# Designing a minibinder against the acetolactate synthase small subunit

The target was the small, regulatory subunit of acetolactate synthase, an enzyme of branched-chain amino acid synthesis. Its binding site was a mostly helical surface where nonpolar side chains lay among charged and polar ones.

Target sequence: MAVTKHTLVALVEDRPGVLNRVSSLFRRRNFNIESIAVGHTEQPNLSRMTIVVEGNDAKVEQVRKQLDKVIEVVKIVDITNDNPVARELALIKVKATASTRSEIIQIVDIFRANIVDVSPDSLIVEVTGDEEKVNSLMDLLRGFGIREIARTGSIALTRGGAGPLQVEEVKAPKQLPKPSIREAETPPDW

Starting binder, 66 residues: DDDDDEEEKEEIKELIKELKRLAKKKGTEFAKKIFNLAEKQEKNKNKNPKHVIRALKYFIKLIKDQ

Here is the predicted structure of the unmutated complex.
């Protein structure tokens, strides 16, 4: 049973306690949560949670089903295999000496990241991109000494028009009770 | 332990060899900058080899995506 990274997207109502309910489900299942990112959506009173977890497929599907039962969770989808567009922002404070500053700037240029703060002994680097880009830049900068990192966690959308999250209820055919012999009067004694 | 280090060092050498080939093929200044930076990473013993390997694989992607 292979442990892989899964990206879950949940549309949730903006109400107190929703994050606590979601986090409690992950805690009880001992998931390794890589990140959770939350923000408002184009629909009023709905927020989008992008949750990246490590787990095997069966265990992750169990959590998805449990989250689907939470009343505030309007919809939750595992988009891992939908080739999503996924991006995050990271701020990296790195040690920079007179002898290393030029090399750090060259690295930042190659990654098309930005230097957003300069001090006598450090630089703050801003990078946006997918996980591979962000992690690769962080790995290179570790050799100079990283003082602190702040990461937003990934946010994600499915590509093109295929497979958007839908909040509309799928209309099911109405299933009326079949008329039974009951339309004749029931026996007096039952 | 030493066997793990030798496997990782060999992988780094192979990745740098591939980067050299790609940079020569592309011929751009961007590809040359990437190759030069990759060689610096191999020579820097202060870095974790697994981090270097990940970075070198990303460098290959950057050159190919030009």
């Amino acid at each position: 049973m292979a442990v892989t990274k899964h990206t879950l997207v949940a549309l949730v109502e903006d109400r107190p306690g929703v994050l606590n309910r979601v986090s409690s489900l992950f805690r009880r299942r001992n998931f390794n949560i890589e990140s959770i990112a939350v923000g408002h959506t184009e629909q009023p009173n709905l927020s989008r949670m992008t949750i990246v977890v490590e787990g095997n497929d069966a265990k992750v599907e169990q959590v998805r089903k449990q989250l689907d039962k939470v009343i505030e969770v309007v919809k939750i989808v595992d988009i891992t295999n939908d080739n999503p567009v996924a991006r995050e922002l990271a701020l990296i404070k790195v040690k920079a000496t007179a002898s290393t500053r030029s090399e750090i700037i060259q690295i930042v240029d190659i990654f098309r990241a930005n230097i957003v703060d300069v001090s006598p002994d450090s630089l703050i680097v801003e990078v946006t991109g997918d996980e591979e880009k962000v992690n690769s830049l962080m790995d290179l900068l570790r050799g100079f000494g990283i003082r602190e990192i702040a990461r937003t966690g990934s946010i994600a959308l499915t590509r093109g028009g295929a497979g958007p999250l839908q909040v509309e209820e799928v209309k099911a055919p109405k299933q009326l009770p079949k008329p039974s012999i009951r339309e004749a009067e029931t026996p007096p004694d039952w | 332990d030493d066997d793990d280090d030798e496997e990782e060092k060999e992988e780094i050498k192979e990745l740098i060899k591939e980067l050299k080939r790609l940079a020569k093929k592309k011929g751009t200044e961007f590809a040359k900058k990437i190759f030069n930076l990759a060689e610096k990473q191999e020579k820097n013993k202060n870095k974790n080899p697994k981090h270097v390997i990940r970075a070198l694989k990303y460098f290959i992607k950057l050159i190919k995506d030009q």

All structures, and all judgments of whether binding grew, shrank or held steady, came from computation rather than measurement. Each trial altered the best binder so far, called the reference. Substitutions were always in the binder, and target residues are identified as such.

## Helix 3 and the preceding loop

Trial 1 changed R to H at position 54 and A to S at position 55, both in helix 3. R54 had formed a salt bridge with the target's D139, while A55 lay against the target's L140. Should the pair be adopted, the prediction ran, the target would be held more weakly, so it was dropped. No reliable placement emerged. A shorter, mostly neutral histidine may have lost the bridge, or a hydroxyl may have suited leucine poorly.

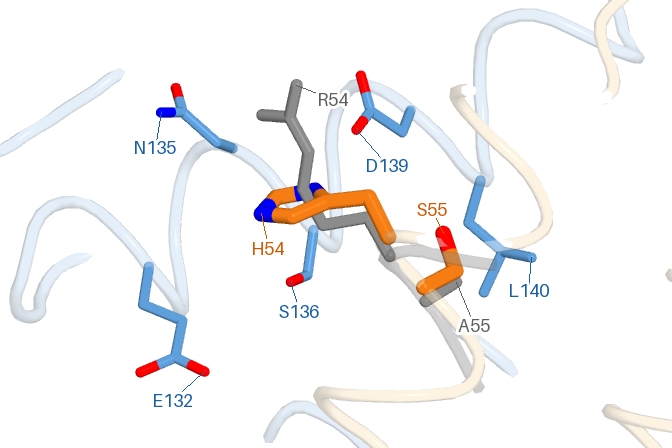
R54H and A55S near the target's D139 and L140, with old side chains gray, new ones orange and target residues blue. The close-ups each come from a single predicted structure, whose polar contacts are dashed; the text follows the consensus of the predictions, so the two can differ.

Trial 2 changed D to K at position 2, in helix 1, and K to I at position 47, in a loop. D2 had no steady partner, whereas K47 hydrogen-bonded to the backbone of the target's L140 and touched its G143. The substitutions left a weaker predicted binder and were discarded. Its position on the target was uncertain. An isoleucine side chain cannot donate that hydrogen bond, but the two changes could not be judged separately.

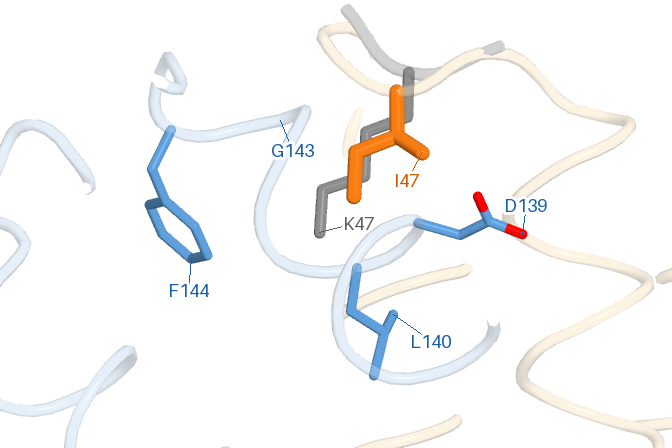
K47I beside the target's L140, G143 and F144.

## The aromatic residues and their neighbors

Trial 3 changed F to Y at position 30, in helix 2, and F to M at position 59, in helix 3. F30 had rested on the target's I110, and F59 on its F111 and L140. With both in place, computed binding rose, and the variant became the reference. Y30 retained I110, hydrogen-bonded to its backbone and reached the target's R112, while M59 kept only L140. The added hydroxyl offered a plausible explanation, although methionine may also have contributed.

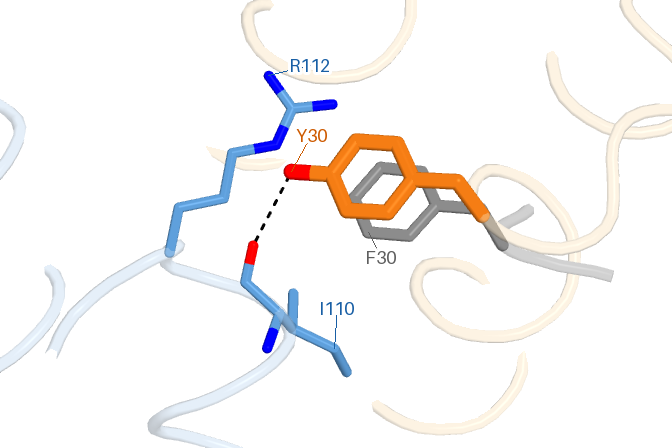
F30Y with the target's I110 and R112.

Trial 4 changed A to I at position 55 and Y to A at position 58. A55 had touched the target's L140, and Y58 had spanned its F111, E132, K133 and S136. In the model this looked like a large step backward, and the reference stood. No convincing complex formed. Removing the ring probably emptied a broad contact, and isoleucine may have crowded L140.

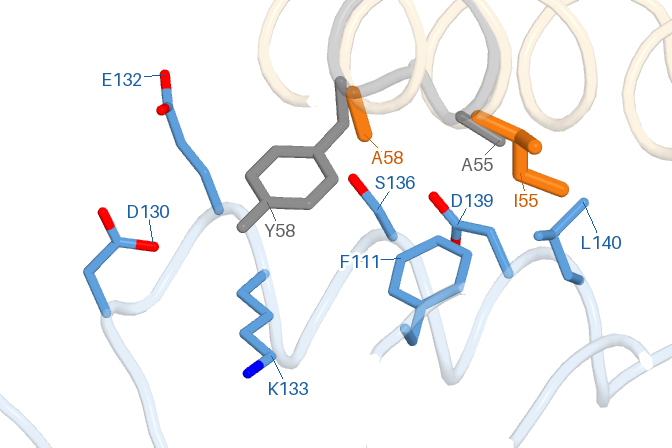
Y58A and A55I laid onto the reference pose, near the target's F111, S136 and L140.

Trial 5 changed K to Y at position 47, Y to W at position 58 and K to Y at position 61. K47 had bonded to the target's L140 backbone, Y58 had covered its F111 region, and K61 had paired with its E132. Should all three be adopted, a far weaker hold was expected, so none was kept. The binder found no dependable pose, perhaps because of the added bulk or the lost salt bridge.

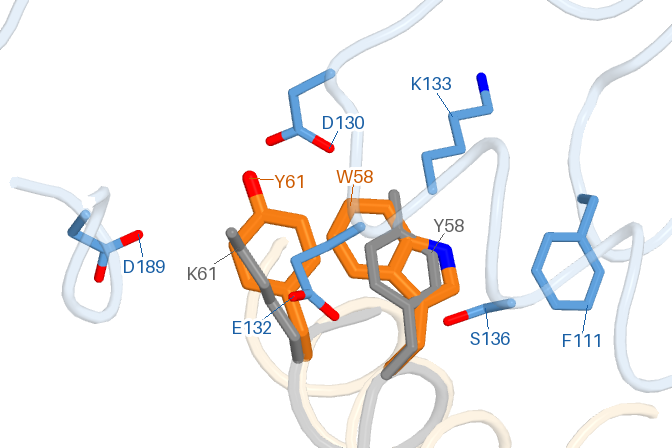
Y58W and K61Y near the target's F111, E132 and K133.

Trial 6 changed Q to W at position 41, Y to N at position 58 and L to I at position 62. On the target, Q41 had met L140, Y58 had lain across F111 and K133, and L62 had grazed I110. The set left a much poorer predicted binder and was rejected. Its docking was unresolved. Asparagine could hardly cover the area of a ring, and tryptophan may have been too large.

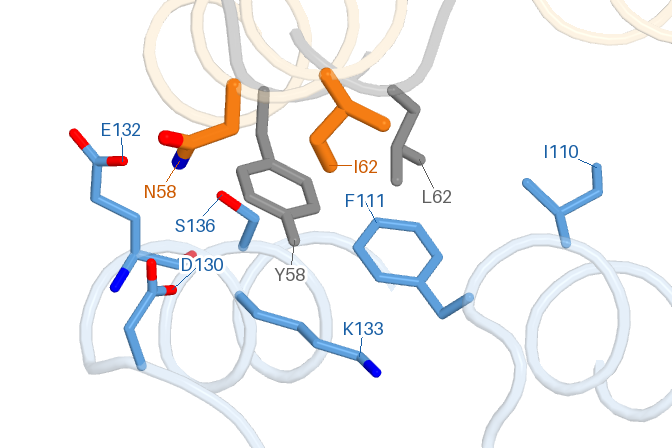
Y58N and L62I laid onto the reference pose, near the target's I110, F111 and K133.

Trial 7 changed L to M at position 37 and Y to R at position 58. L37 had nestled against the target's I107 and I110, and Y58 against its F111 and nearby polar residues. With these in place, modelled binding fell sharply, and the reference was retained. No trustworthy arrangement appeared. Both replacements were more flexible and may have fitted the nonpolar surfaces less snugly.

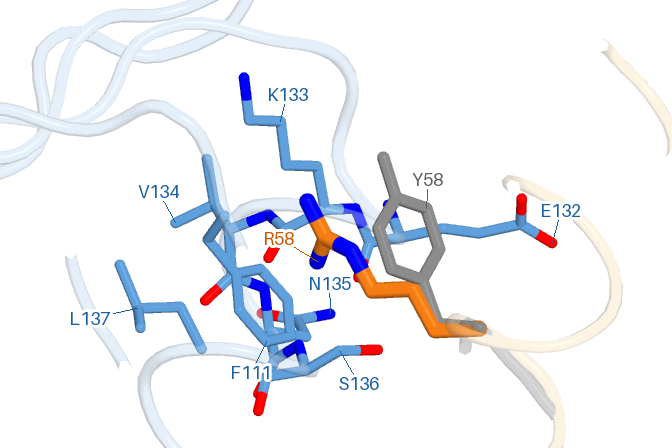
Y58R laid onto the reference pose, among the target's F111, E132, K133 and S136.

## The face of helix 2

Trial 8 changed only K to R at position 33. The lysine had made a salt bridge with the target's D109 and leaned on its I110. This looked like an improvement in the prediction, and it became the reference. R33 kept the same partners, so the contacts alone did not explain the gain. Its broad guanidinium group may have engaged the carboxylate more favorably.

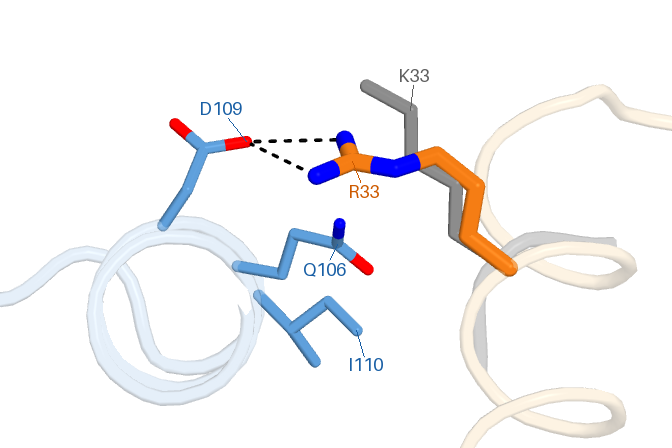
K33R beside the target's D109 and I110.

Trial 9 changed D to E at position 5, K to R at position 40 and Q to E at position 66. Only K40 had approached the target, brushing E103 and Q106. Should these be adopted, the target was predicted to be held about equally tightly, so the reference stayed. R40 made the same glancing contacts and the glutamates found no steady partners, consistent with so little change.

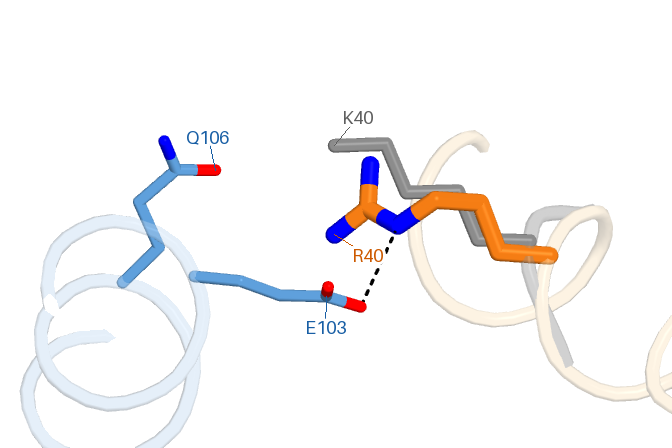
K40R near the target's E103 and Q106.

Trial 10 changed only I to M at position 34, which had lightly touched the target's I110. The substitution left a weaker binder by computation and was not kept. M34 packed more fully on I110, but R33 lost its hold there. Elsewhere, Q41 gained a hydrogen bond to the target's E103, and M59 shifted from the target's L140 to F111. The longer side chain may have displaced useful neighbors.

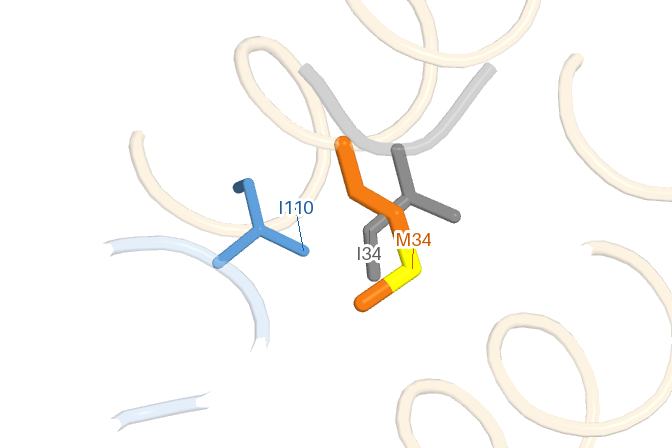
I34M against the target's I110.

Trial 11 changed I to L at position 34 and Y to F at position 58. I34 had skimmed the target's I110, while Y58 had covered its F111, E132, K133 and S136. With this pair in place, predicted binding dropped steeply, and both were abandoned. The complex could not be placed with confidence. The tyrosine hydroxyl or the branching of isoleucine may have mattered, conservative though both changes were.

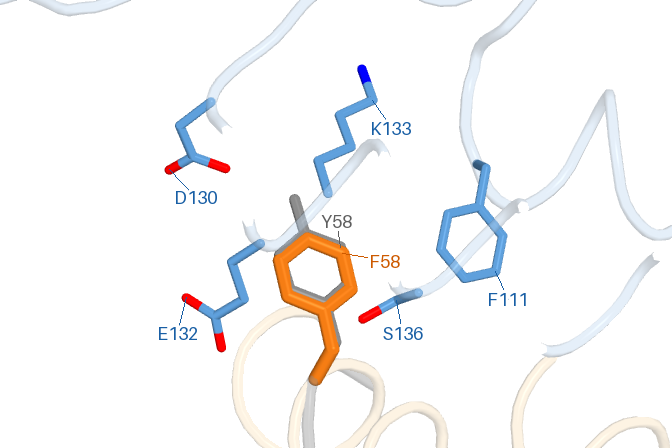
Y58F among the target's F111, E132, K133 and S136.

Trial 12 changed R to Y at position 33, L to M at position 37 and H to N at position 51. On the target, R33 had bridged to D109, L37 had contacted I107 and I110, and H51 had rested on D139 and R142. The modelled variant looked like a major setback, leaving the reference unchanged. No clear binding mode emerged. Losing the charge opposite D109 was one possible cause.

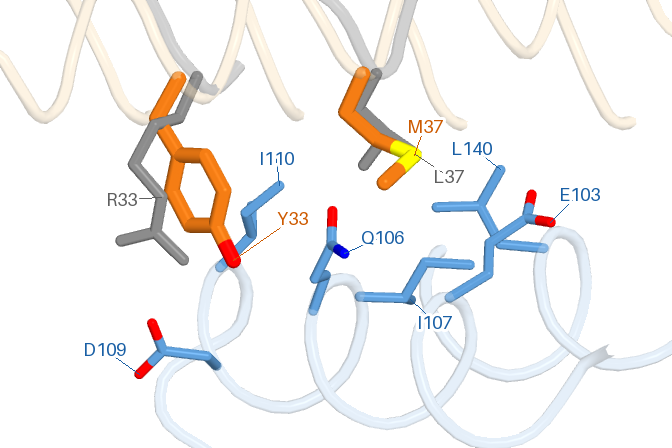
L37M and R33Y near the target's I107, D109 and I110.

## The nonpolar patch and its polar rim

Trial 13 changed Q to L at position 41 and K to I at position 47. Q41 had lain against the target's L140, and K47 had bonded to that residue's backbone. Should both be adopted, a far tighter hold was predicted, and they entered the reference. L41 packed against the target's I107 and L140, and I47 against its L140 and F144. The binder's Y30 and K40 also gained hydrogen bonds to the target's R112 and Q106, respectively. Covering a nonpolar patch probably outweighed the lost backbone bond. Since I47 had also appeared in trial 2, its value may have depended on the accompanying substitution.

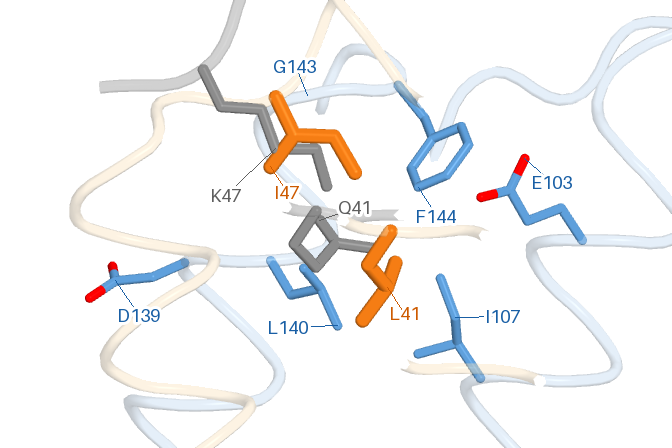
K47I and Q41L around the target's I107, L140 and F144.

Trial 14 changed K to I at position 40, R to W at position 54 and Y to T at position 58. On the target, K40 had hydrogen-bonded to Q106, R54 had paired with D139, and Y58 had covered F111, E132 and K133. These left a far weaker predicted binder and were set aside. The pose was indeterminate, plausibly because polar bonds and aromatic packing were removed together.

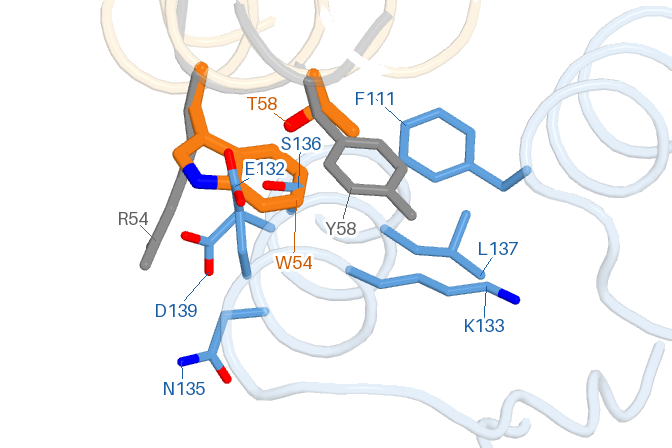
Y58T and R54W laid onto the reference pose, near the target's F111, E132 and D139.

Trial 15 changed N to A at position 36, K to R at position 40 and V to L at position 52. Only K40 had a steady target partner, Q106. With these in place, computed binding rose, giving a new reference. R40 kept that hydrogen bond and added a salt bridge to the target's E103, although L41 and I47 lost the target's I107 and F144. A36 and L52 made no steady target contact but may have stabilized their helices. Arginine could not take sole credit, having brought no evident gain in trial 9.

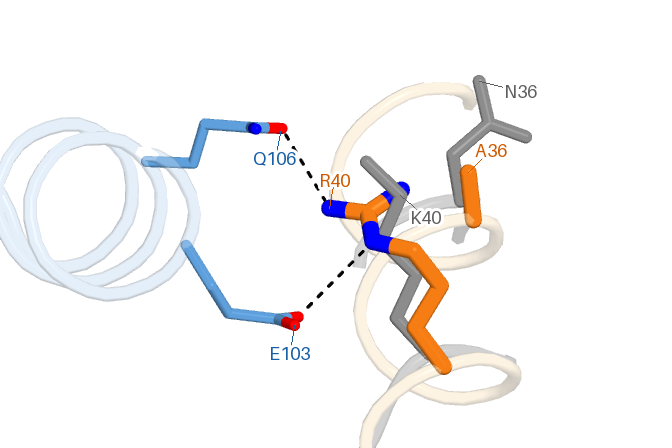
K40R and N36A, with the target's E103 and Q106.

Trial 16 changed R to K at position 33 and M to A at position 59. R33 had engaged the target's D109 and I110, and M59 its F111. The prediction made this look like a step backward, and the reference was kept. K33 only grazed its partners, A59 made no steady contact, and R40 lost its bridge to the target's E103. The result agreed with trial 8, though the shortening at position 59 may have shared responsibility.

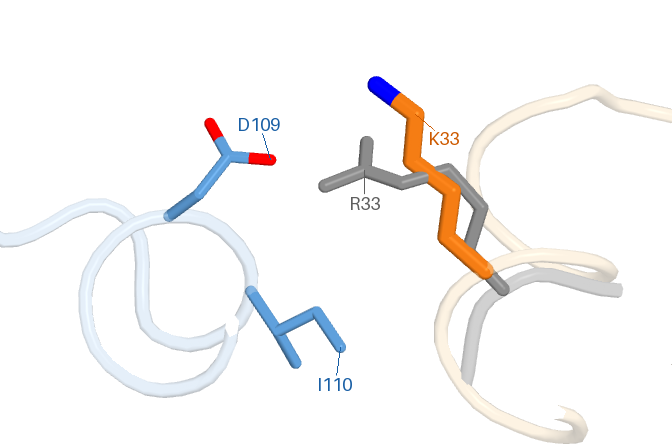
R33K near the target's D109 and I110.

## What the target wants from a binder

The best design came from trial 15 and carried Y30, R33, A36, R40, L41, I47, L52 and M59. It was predicted to bind far better than the starting design, with a confidently modelled interface.

Final sequence: DDDDDEEEKEEIKELIKELKRLAKKKGTEYAKRIFALAERLEKNKNINPKHLIRALKYMIKLIKDQ

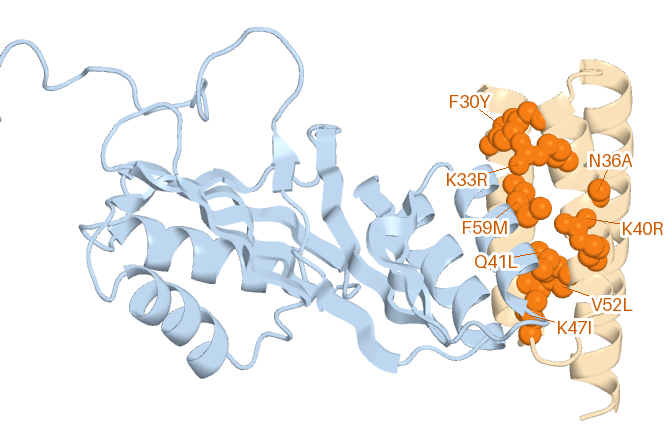
The final complex, with the target pale blue, the binder pale orange and side chains differing from the start as orange spheres.

The predictions favored a nonpolar center. The binder's I34, L37 and L62 met the target's I110, with L37 also reaching I107. Its L41, I47 and small A55 gathered on the target's L140, while M59 and Y58 covered the target's F111.

Around that center, they favored side chains able to make specific polar bonds. Arginines at binder positions 33, 40 and 54 paired with the target's D109, E103 and D139. The binder's Y30 and H51 hydrogen-bonded to the target backbone at I110 and D139.

The predictions argued against methionine at position 34, against giving up arginine at 33 or 54, and above all against replacing Y58. Every variant lacking that tyrosine fared far worse, although each also carried other substitutions.